The target was phosphoribosylglycinamide formyltransferase from Bibersteinia trehalosi.

Target sequence: MNLALFASGNGSNVQAIIQAVQNGEISAKVACIVCDQPQAYVIERAKLANIDCFVLARKGMSRTEWEQQVVAYLQPKQINLVVLAGFMRILGNTMLDAYPNQIINIHPSLLPAFGGTVDAIGEAYRAGVSQTGVTIHWVDSGVDTGEIIAQQALAIDPNWTQDQLANEIHKIEHQLYPKTIQQIVSQR

Starting minibinder sequence: MTLEEVREMVERFLRDVKDPRIKRKMRNHYEDMVRKGIDAEDMKRYTEVFLRKHGQDDAYAELERY

The two are predicted to dock like this:
């Protein structure tokens, strides 16, 4: 089972997945990491873990052109599951056609609530809701609309700052995503 | 679509949205996308999703022309 992890930033979910693979909690291999931001910290995480990292900026490149290069990079690695882990780009038909029913995403809300936004944690905080959570789902042609795989609720303490809410969400993500990936790979 | 074209599109839809709560959410969403460096193609897609989610069907249909 070969995983490709996609990220745009710090890569804390990427790190949680790498550690779970190293600890034997995920019965798979992280074959590579794909990053669209040349200055993102996730690139350093890949280096420290000795994982091949493909860095390709989106600037001046269409979604299709970017995805064609990524698919060409991924092809010889025999990828079984594409894992979006803090990846900030919408995938188009090139990726979806290359990995049909093979792409998963994590979103920091109880989808469909706060779906289709780039700052779901901030939106939930500003809305003053009493509950949010984390959703892991299959990626289809919509934005945050694919079949839900796993979901975990979080009751919001009204005294939390937005940073405290974000920290609690990240704790859930770091446990739920590796667990869900293991469930997927064990069924294959 | 360029980033300037996306900005003009969003400003046009903001003028047409009458509910001040929806207008504020739309502006905040656009500002979040700018802050996070979201490219023009993705900004258009996120705007499309926002308009559909908030019942802005006429604006949603117009967006498909871009």
């Amino acid at each position: 089972m070969n995983l490709a992890l996609f990220a745009s930033g710090n890569g804390s979910n990427v790190q949680a997945i790498i550690q779970a693979v190293q600890n034997g909690e995920i019965s798979a291999k992280v074959a590579c990491i794909v990053c669209d931001q040349p200055q993102a910290y996730v690139i350093e995480r890949a280096k420290l873990a000795n994982i091949d990292c493909f860095v390709l900026a989106r600037k001046g490149m269409s979604r299709t052109e970017w995805e064609q290069q990524v698919v060409a990079y991924l092809q010889p690695k025999q990828i079984n599951l594409v894992v979006l882990a803090g990846f900030m780009r919408i995938l188009g038909n090139t990726m979806l056609d290359a990995y049909p029913n093979q792409i998963i995403n994590i979103h920091p809300s109880l989808l469909p609530a706060f779906g289709g936004t780039v700052d779901a944690i901030g939106e939930a905080y500003r809305a003053g809701v009493s509950q949010t959570g984390v959703t892991i789902h299959w990626v289809d042609s919509g934005v945050d609309t694919g079949e839900i795989i796993a979901q975990q609720a979080l009751a919001i303490d009204p005294n939390w700052t937005q940073d405290q809410l974000a920290n609690e969400i990240h704790k859930i993500e770091h446990q739920l995503y590796p667990k869900t990936i293991q469930q997927i790979v064990s069924q294959r | 679509m360029t980033l300037e074209e996306v900005r003009e599109m969003v400003e046009r839809f903001l003028r047409d949205v009458k509910d001040p709560r929806i207008k504020r959410k739309m502006r905040n969403h656009y500002e979040d996308m700018v802050r996070k460096g979201i490219d023009a193609e993705d900004m258009k897609r996120y705007t499309e999703v926002f308009l559909r989610k908030h019942g802005q069907d006429d604006a949603y249909a117009e967006l498909e022309r871009y």

All structures and binding effects here are model predictions, so experiments might show something different.

The first mutant changed binder aspartate 42 to asparagine. On helix 3, Asp42 had formed a salt bridge with target Arg63, rested against target Ile90 and hydrogen-bonded to the Ile90 backbone. Owing to this mutation, the predicted complex weakened greatly, and the starting sequence remained the working design. The mutant could not be placed reliably on the target. Asparagine is about the same size but neutral, which suggested that the charge mattered.

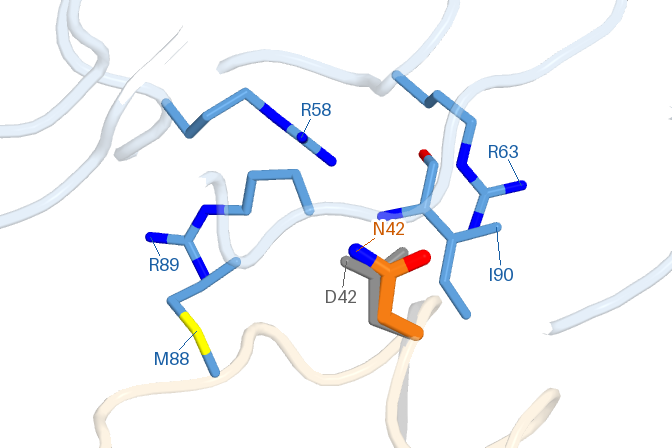
Aspartate 42 (gray) to asparagine (orange), overlaid on the earlier pose, with target residues including Arg63 and Ile90 in blue. These views use one predicted model apiece and draw its polar contacts as dashes; the text goes by what most predictions agree on, which may be fewer bonds.

The next mutant combined glycine 37 to glutamate, tyrosine 46 to serine and lysine 53 to serine. Gly37, in a loop, had no stable contact. On helix 3, Tyr46 had lain against target Ile90, Gly116, Val118 and Val143, and Lys53 had hydrogen-bonded to the target's Gly115 backbone. Predicted affinity showed a steep decline from the working design. No dependable binding position emerged. Loss of the aromatic ring was a plausible cause, though it was not isolated.

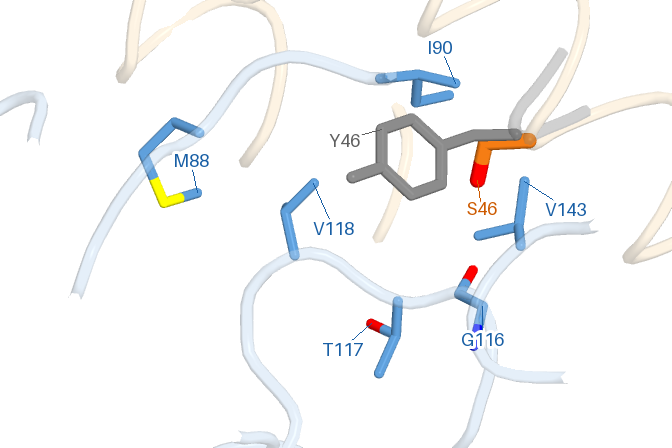
Tyrosine 46 to serine, overlaid on the earlier pose near target Ile90, Val118 and Val143.

Tyrosine 46 to serine was also tried with valine 49 to lysine and lysine 53 to asparagine. Val49, a helical turn from Tyr46, had likewise touched target Val143. When it came to this combination, modelled binding got much worse. The binder's placement was uncertain, possibly because a largely nonpolar patch had lost a ring and acquired a charge.

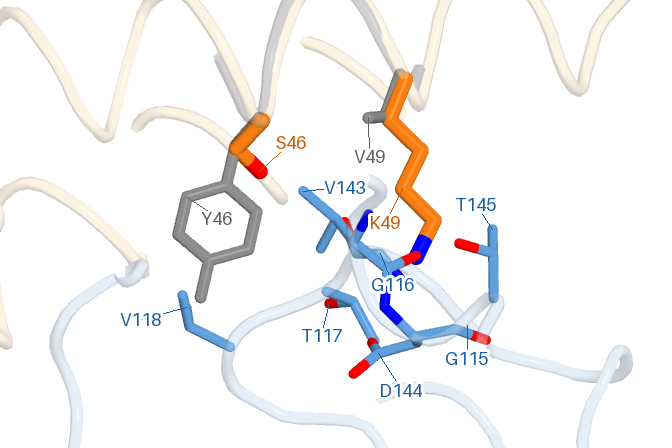
Tyrosine 46 to serine and valine 49 to lysine, overlaid on the earlier pose near target Val118 and Val143.

Lysine 53 to serine, made alone, replaced the side chain that had reached the backbone of target Gly115. Upon this mutation, the complex was predicted to form less readily. Ser53 made no lasting contact, and binder Glu41 lost its hydrogen bond to the target's Arg63 backbone. Serine was probably too short to span the gap.

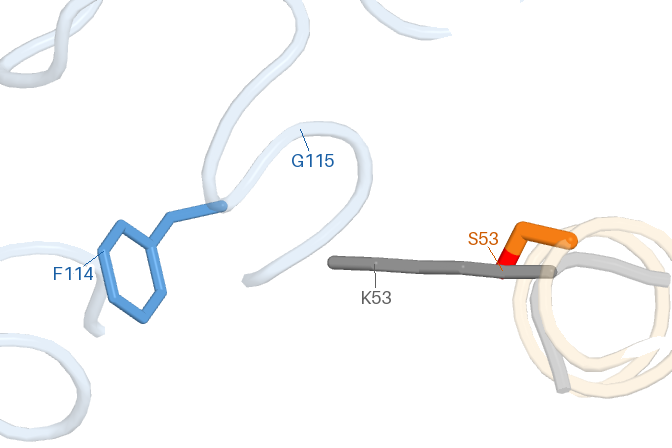
Lysine 53 to serine, beside target Phe114 and Gly115.

Another mutant carried arginine 45 to isoleucine, tyrosine 46 to histidine and lysine 53 to arginine, all on helix 3. Arg45 had touched target Ile90 and Val143 and hydrogen-bonded to the target's Ser141 backbone. With these mutations, predicted affinity roughly held, and the working design was retained. Ile45 touched only Ile90, while His46 met target Ile90 and Val118 and hydrogen-bonded to the Gly116 backbone. Arg53 lay against target Gly115 and bonded to the backbones of Gly115 and Val143. These new bonds may have offset the losses, which again included binder Glu41's bond to target Arg63.

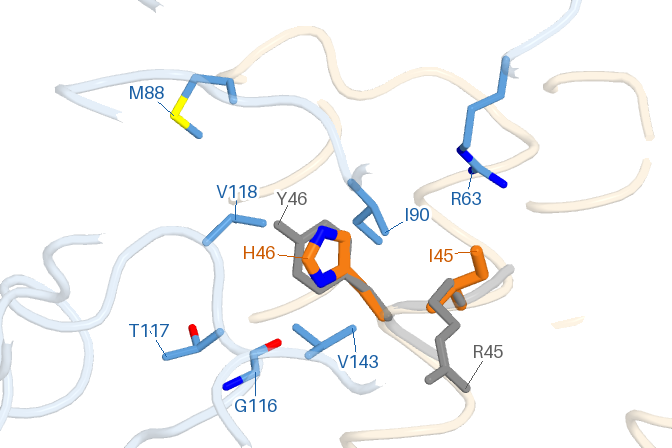
Tyrosine 46 to histidine and arginine 45 to isoleucine, with target Ile90, Gly116, Val118 and Val143.

Methionine 33 to valine was paired with aspartate 42 to valine. Met33, on helix 2, had leaned on target Val118, while Asp42 had engaged target Arg63 and Ile90. Carrying both mutations, the binder was severely impaired in predicted binding relative to the working design. It had no trustworthy placement. Losing the carboxylate could have been enough, leaving the effect of Val33 unknown.

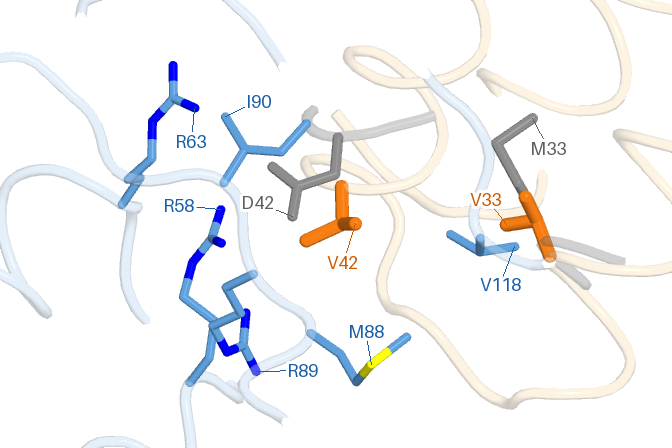
Aspartate 42 to valine and methionine 33 to valine, with target Arg63, Ile90 and Val118.

Tyrosine 46 to tryptophan exchanged the ring lying among target Ile90, Gly116, Val118 and Val143. Owing to this mutation, the modelled complex weakened sharply. No reliable arrangement was found, perhaps because the larger indole did not fit between these target loops.

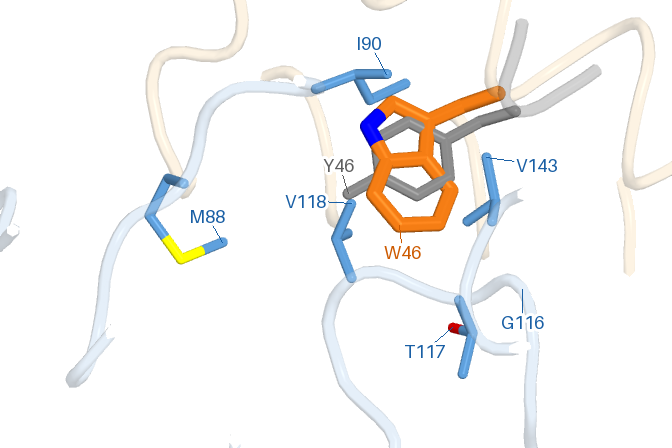
Tyrosine 46 to tryptophan, among target Ile90, Gly116, Val118 and Val143.

Aspartate 42 to tyrosine again altered the salt-bridge partner of target Arg63. Computed affinity showed a large decline from the working design. The mutant's contacts could not be established, but the result fitted a need for a compact acidic side chain.

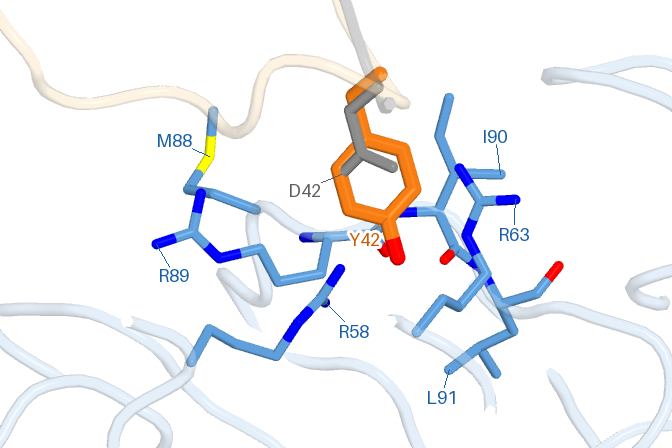
Aspartate 42 to tyrosine, overlaid on the earlier pose near target Arg58, Arg63, Arg89 and Ile90.

Valine 34 to lysine changed a helix 2 residue that had no regular contact with the target. As for this mutant, predicted binding stayed about where it was, and the mutation was not kept. Lys34 did not engage the target either, which probably explained the tolerance.

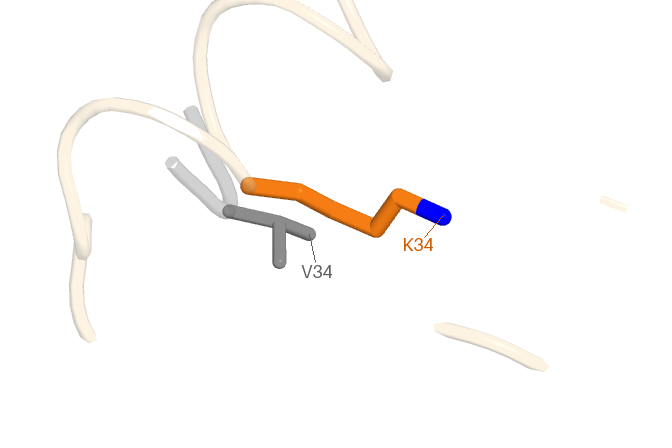
Valine 34 to lysine, with no target residue near enough to show.

Aspartate 32 to tryptophan replaced a helix 2 residue that had sat against the like-charged target Asp119 while forming a salt bridge with target Arg126. Upon this mutation, the modelled complex formed less readily. Trp32 touched target Val118 and Asp119, and binder His29 gained a hydrogen bond to target Thr117. However, the Arg126 bridge disappeared, binder Met33 and Lys36 came off Val118, and binder Arg35 lost its salt bridge to Asp119. The bulky ring seemed to cost more than relieving the repulsion gained.

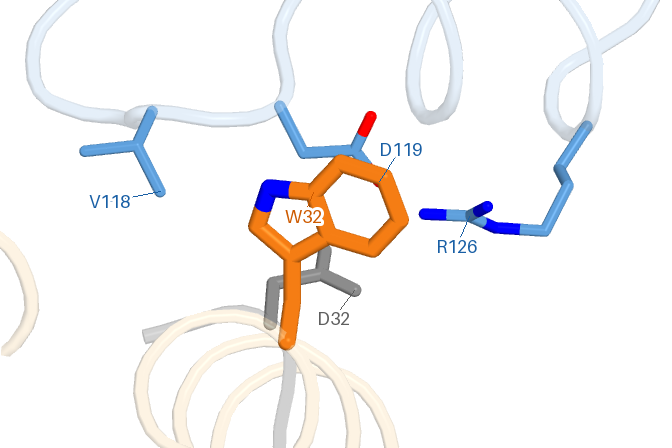
Aspartate 32 to tryptophan, with target Val118, Asp119 and Arg126.

Aspartate 32 to asparagine came with isoleucine 38 to phenylalanine and lysine 53 to leucine. Loop residue Ile38 had touched target Val118, while the others had reached target Arg126 and Gly115. As a result of these mutations, expected affinity decreased greatly. No clear binding position remained. Lost polar contacts or crowding at Val118 could have contributed, but the effects could not be separated.

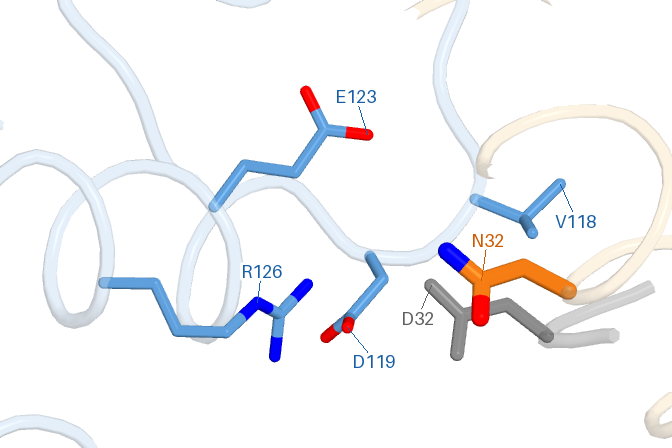
Aspartate 32 to asparagine, with target Asp119, Glu123 and Arg126.

The next mutant combined leucine 14 to isoleucine on helix 1, lysine 25 to leucine on helix 2 and arginine 45 to isoleucine. Only Arg45 had consistently met the target, at Ile90, Ser141 and Val143. Carrying these mutations, the binder was improved in predicted binding and became the working design. Ile45 kept only the Ile90 contact, and Ile14 and Leu25 gained none. The contacts did not explain the gain, and no single mutation could be credited.

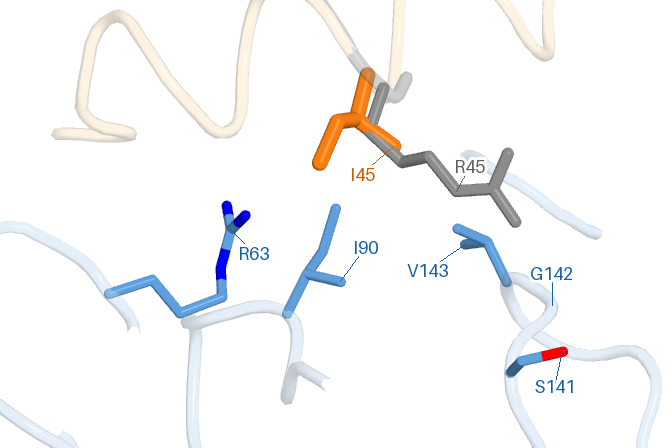
Arginine 45 to isoleucine, with target Ile90, Ser141 and Val143.

On that background, lysine 44 to histidine changed a helix 3 residue without a stable target partner. Owing to this mutation, the predicted complex strengthened, and His44 joined the working design. It made no steady contact itself, but binder Glu41 now touched target Ser62 and gained a hydrogen bond from its own backbone to target Arg63. The effect was probably indirect, perhaps through reduced positive charge near the target's arginines.

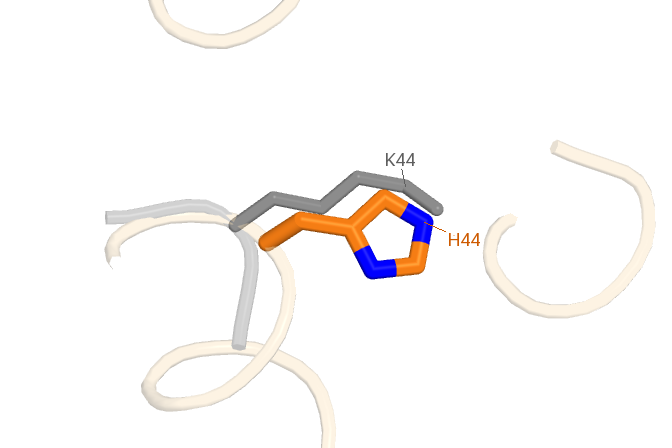
Lysine 44 to histidine, with no target residue within drawing range.

Methionine 9 to phenylalanine, on helix 1, was paired with glutamate 48 to leucine, on helix 3. Neither old residue had a persistent target contact. Predicted affinity showed an improvement over the working design, and both mutations were carried forward. Neither new residue engaged the target. Binder Lys53 regained its bond to the target's Gly115 backbone, while binder His29 lost contact with target Gly116 and Thr117, and Glu41 lost its recently added backbone bond. Better packing within the binder was possible, but the contacts offered no clear explanation.

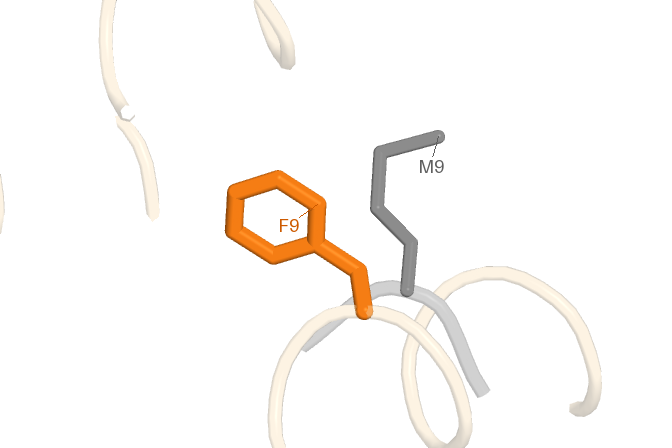
Methionine 9 to phenylalanine, with no target residue close enough to appear.

Lysine 36 to glutamine was then combined with aspartate 42 to tyrosine. Lys36, on helix 2, had rested on target Val118 and Asp119, and Asp42 had still held target Arg63 and Ile90. When it came to this pair, modelled binding got far worse, and the working design stood. Gln36 retained only Val118. Tyr42 lay against target Arg58, Arg89 and Ile90 without aspartate's salt bridge or hydrogen bond. Binder Glu41 traded its earlier Arg63 contacts for a salt bridge, binder Asn28 reached target Arg126, and binder Ile38 left Val118. Given the single mutant, Tyr42 was the likelier cause.

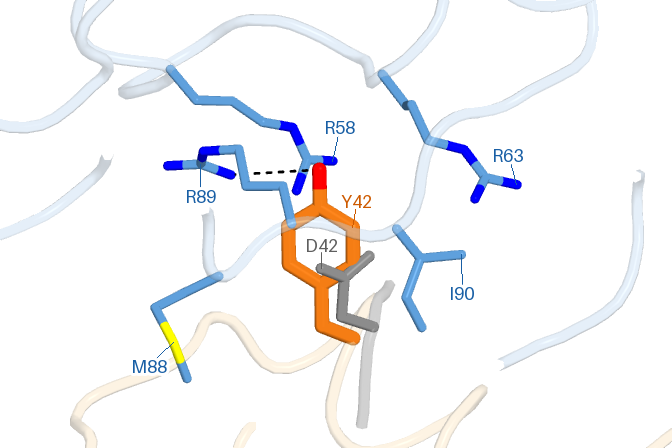
Aspartate 42 to tyrosine, with target Arg58, Arg63, Arg89 and Ile90.

The best design overall carried Phe9, Ile14, Leu25, His44, Ile45 and Leu48, and was predicted to bind far better than the start, with a confidently modelled interface.

Final sequence: MTLEEVREFVERFIRDVKDPRIKRLMRNHYEDMVRKGIDAEDMHIYTLVFLRKHGQDDAYAELERY

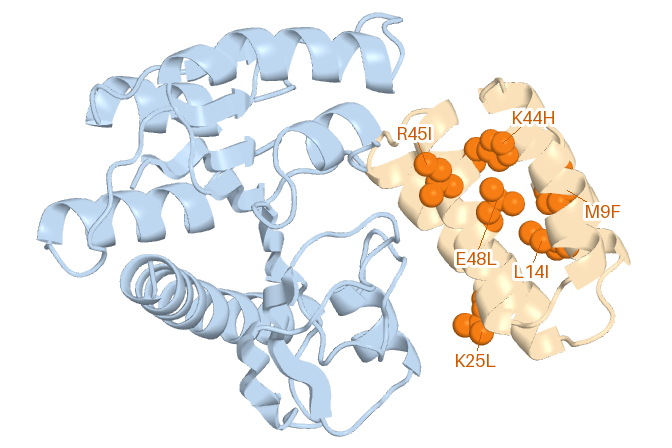
The final complex, with the target pale blue, the binder pale orange and side chains differing from the start as orange spheres.

The predictions favored aspartate at binder position 42, facing target Arg63 and the Ile90 backbone, and a medium-sized ring at 46, with tyrosine retained and histidine tolerated in one combination. Position 53 suited a long hydrogen-bond donor that could reach target Gly115. Around these, binder Met33, Ile38, Ile45 and Val49 supplied nonpolar cover for target Val118, Ile90 and Val143. Binder Asp32 paired with target Arg126, binder Arg35 with target Asp119, and binder Asp39 and Glu41 with target Arg58. Every favored mutant included changes outside the direct contacts. The predictions argued against neutral replacements at 42, tryptophan at 32 or 46, serine at 53, and combinations that stripped the ring from 46.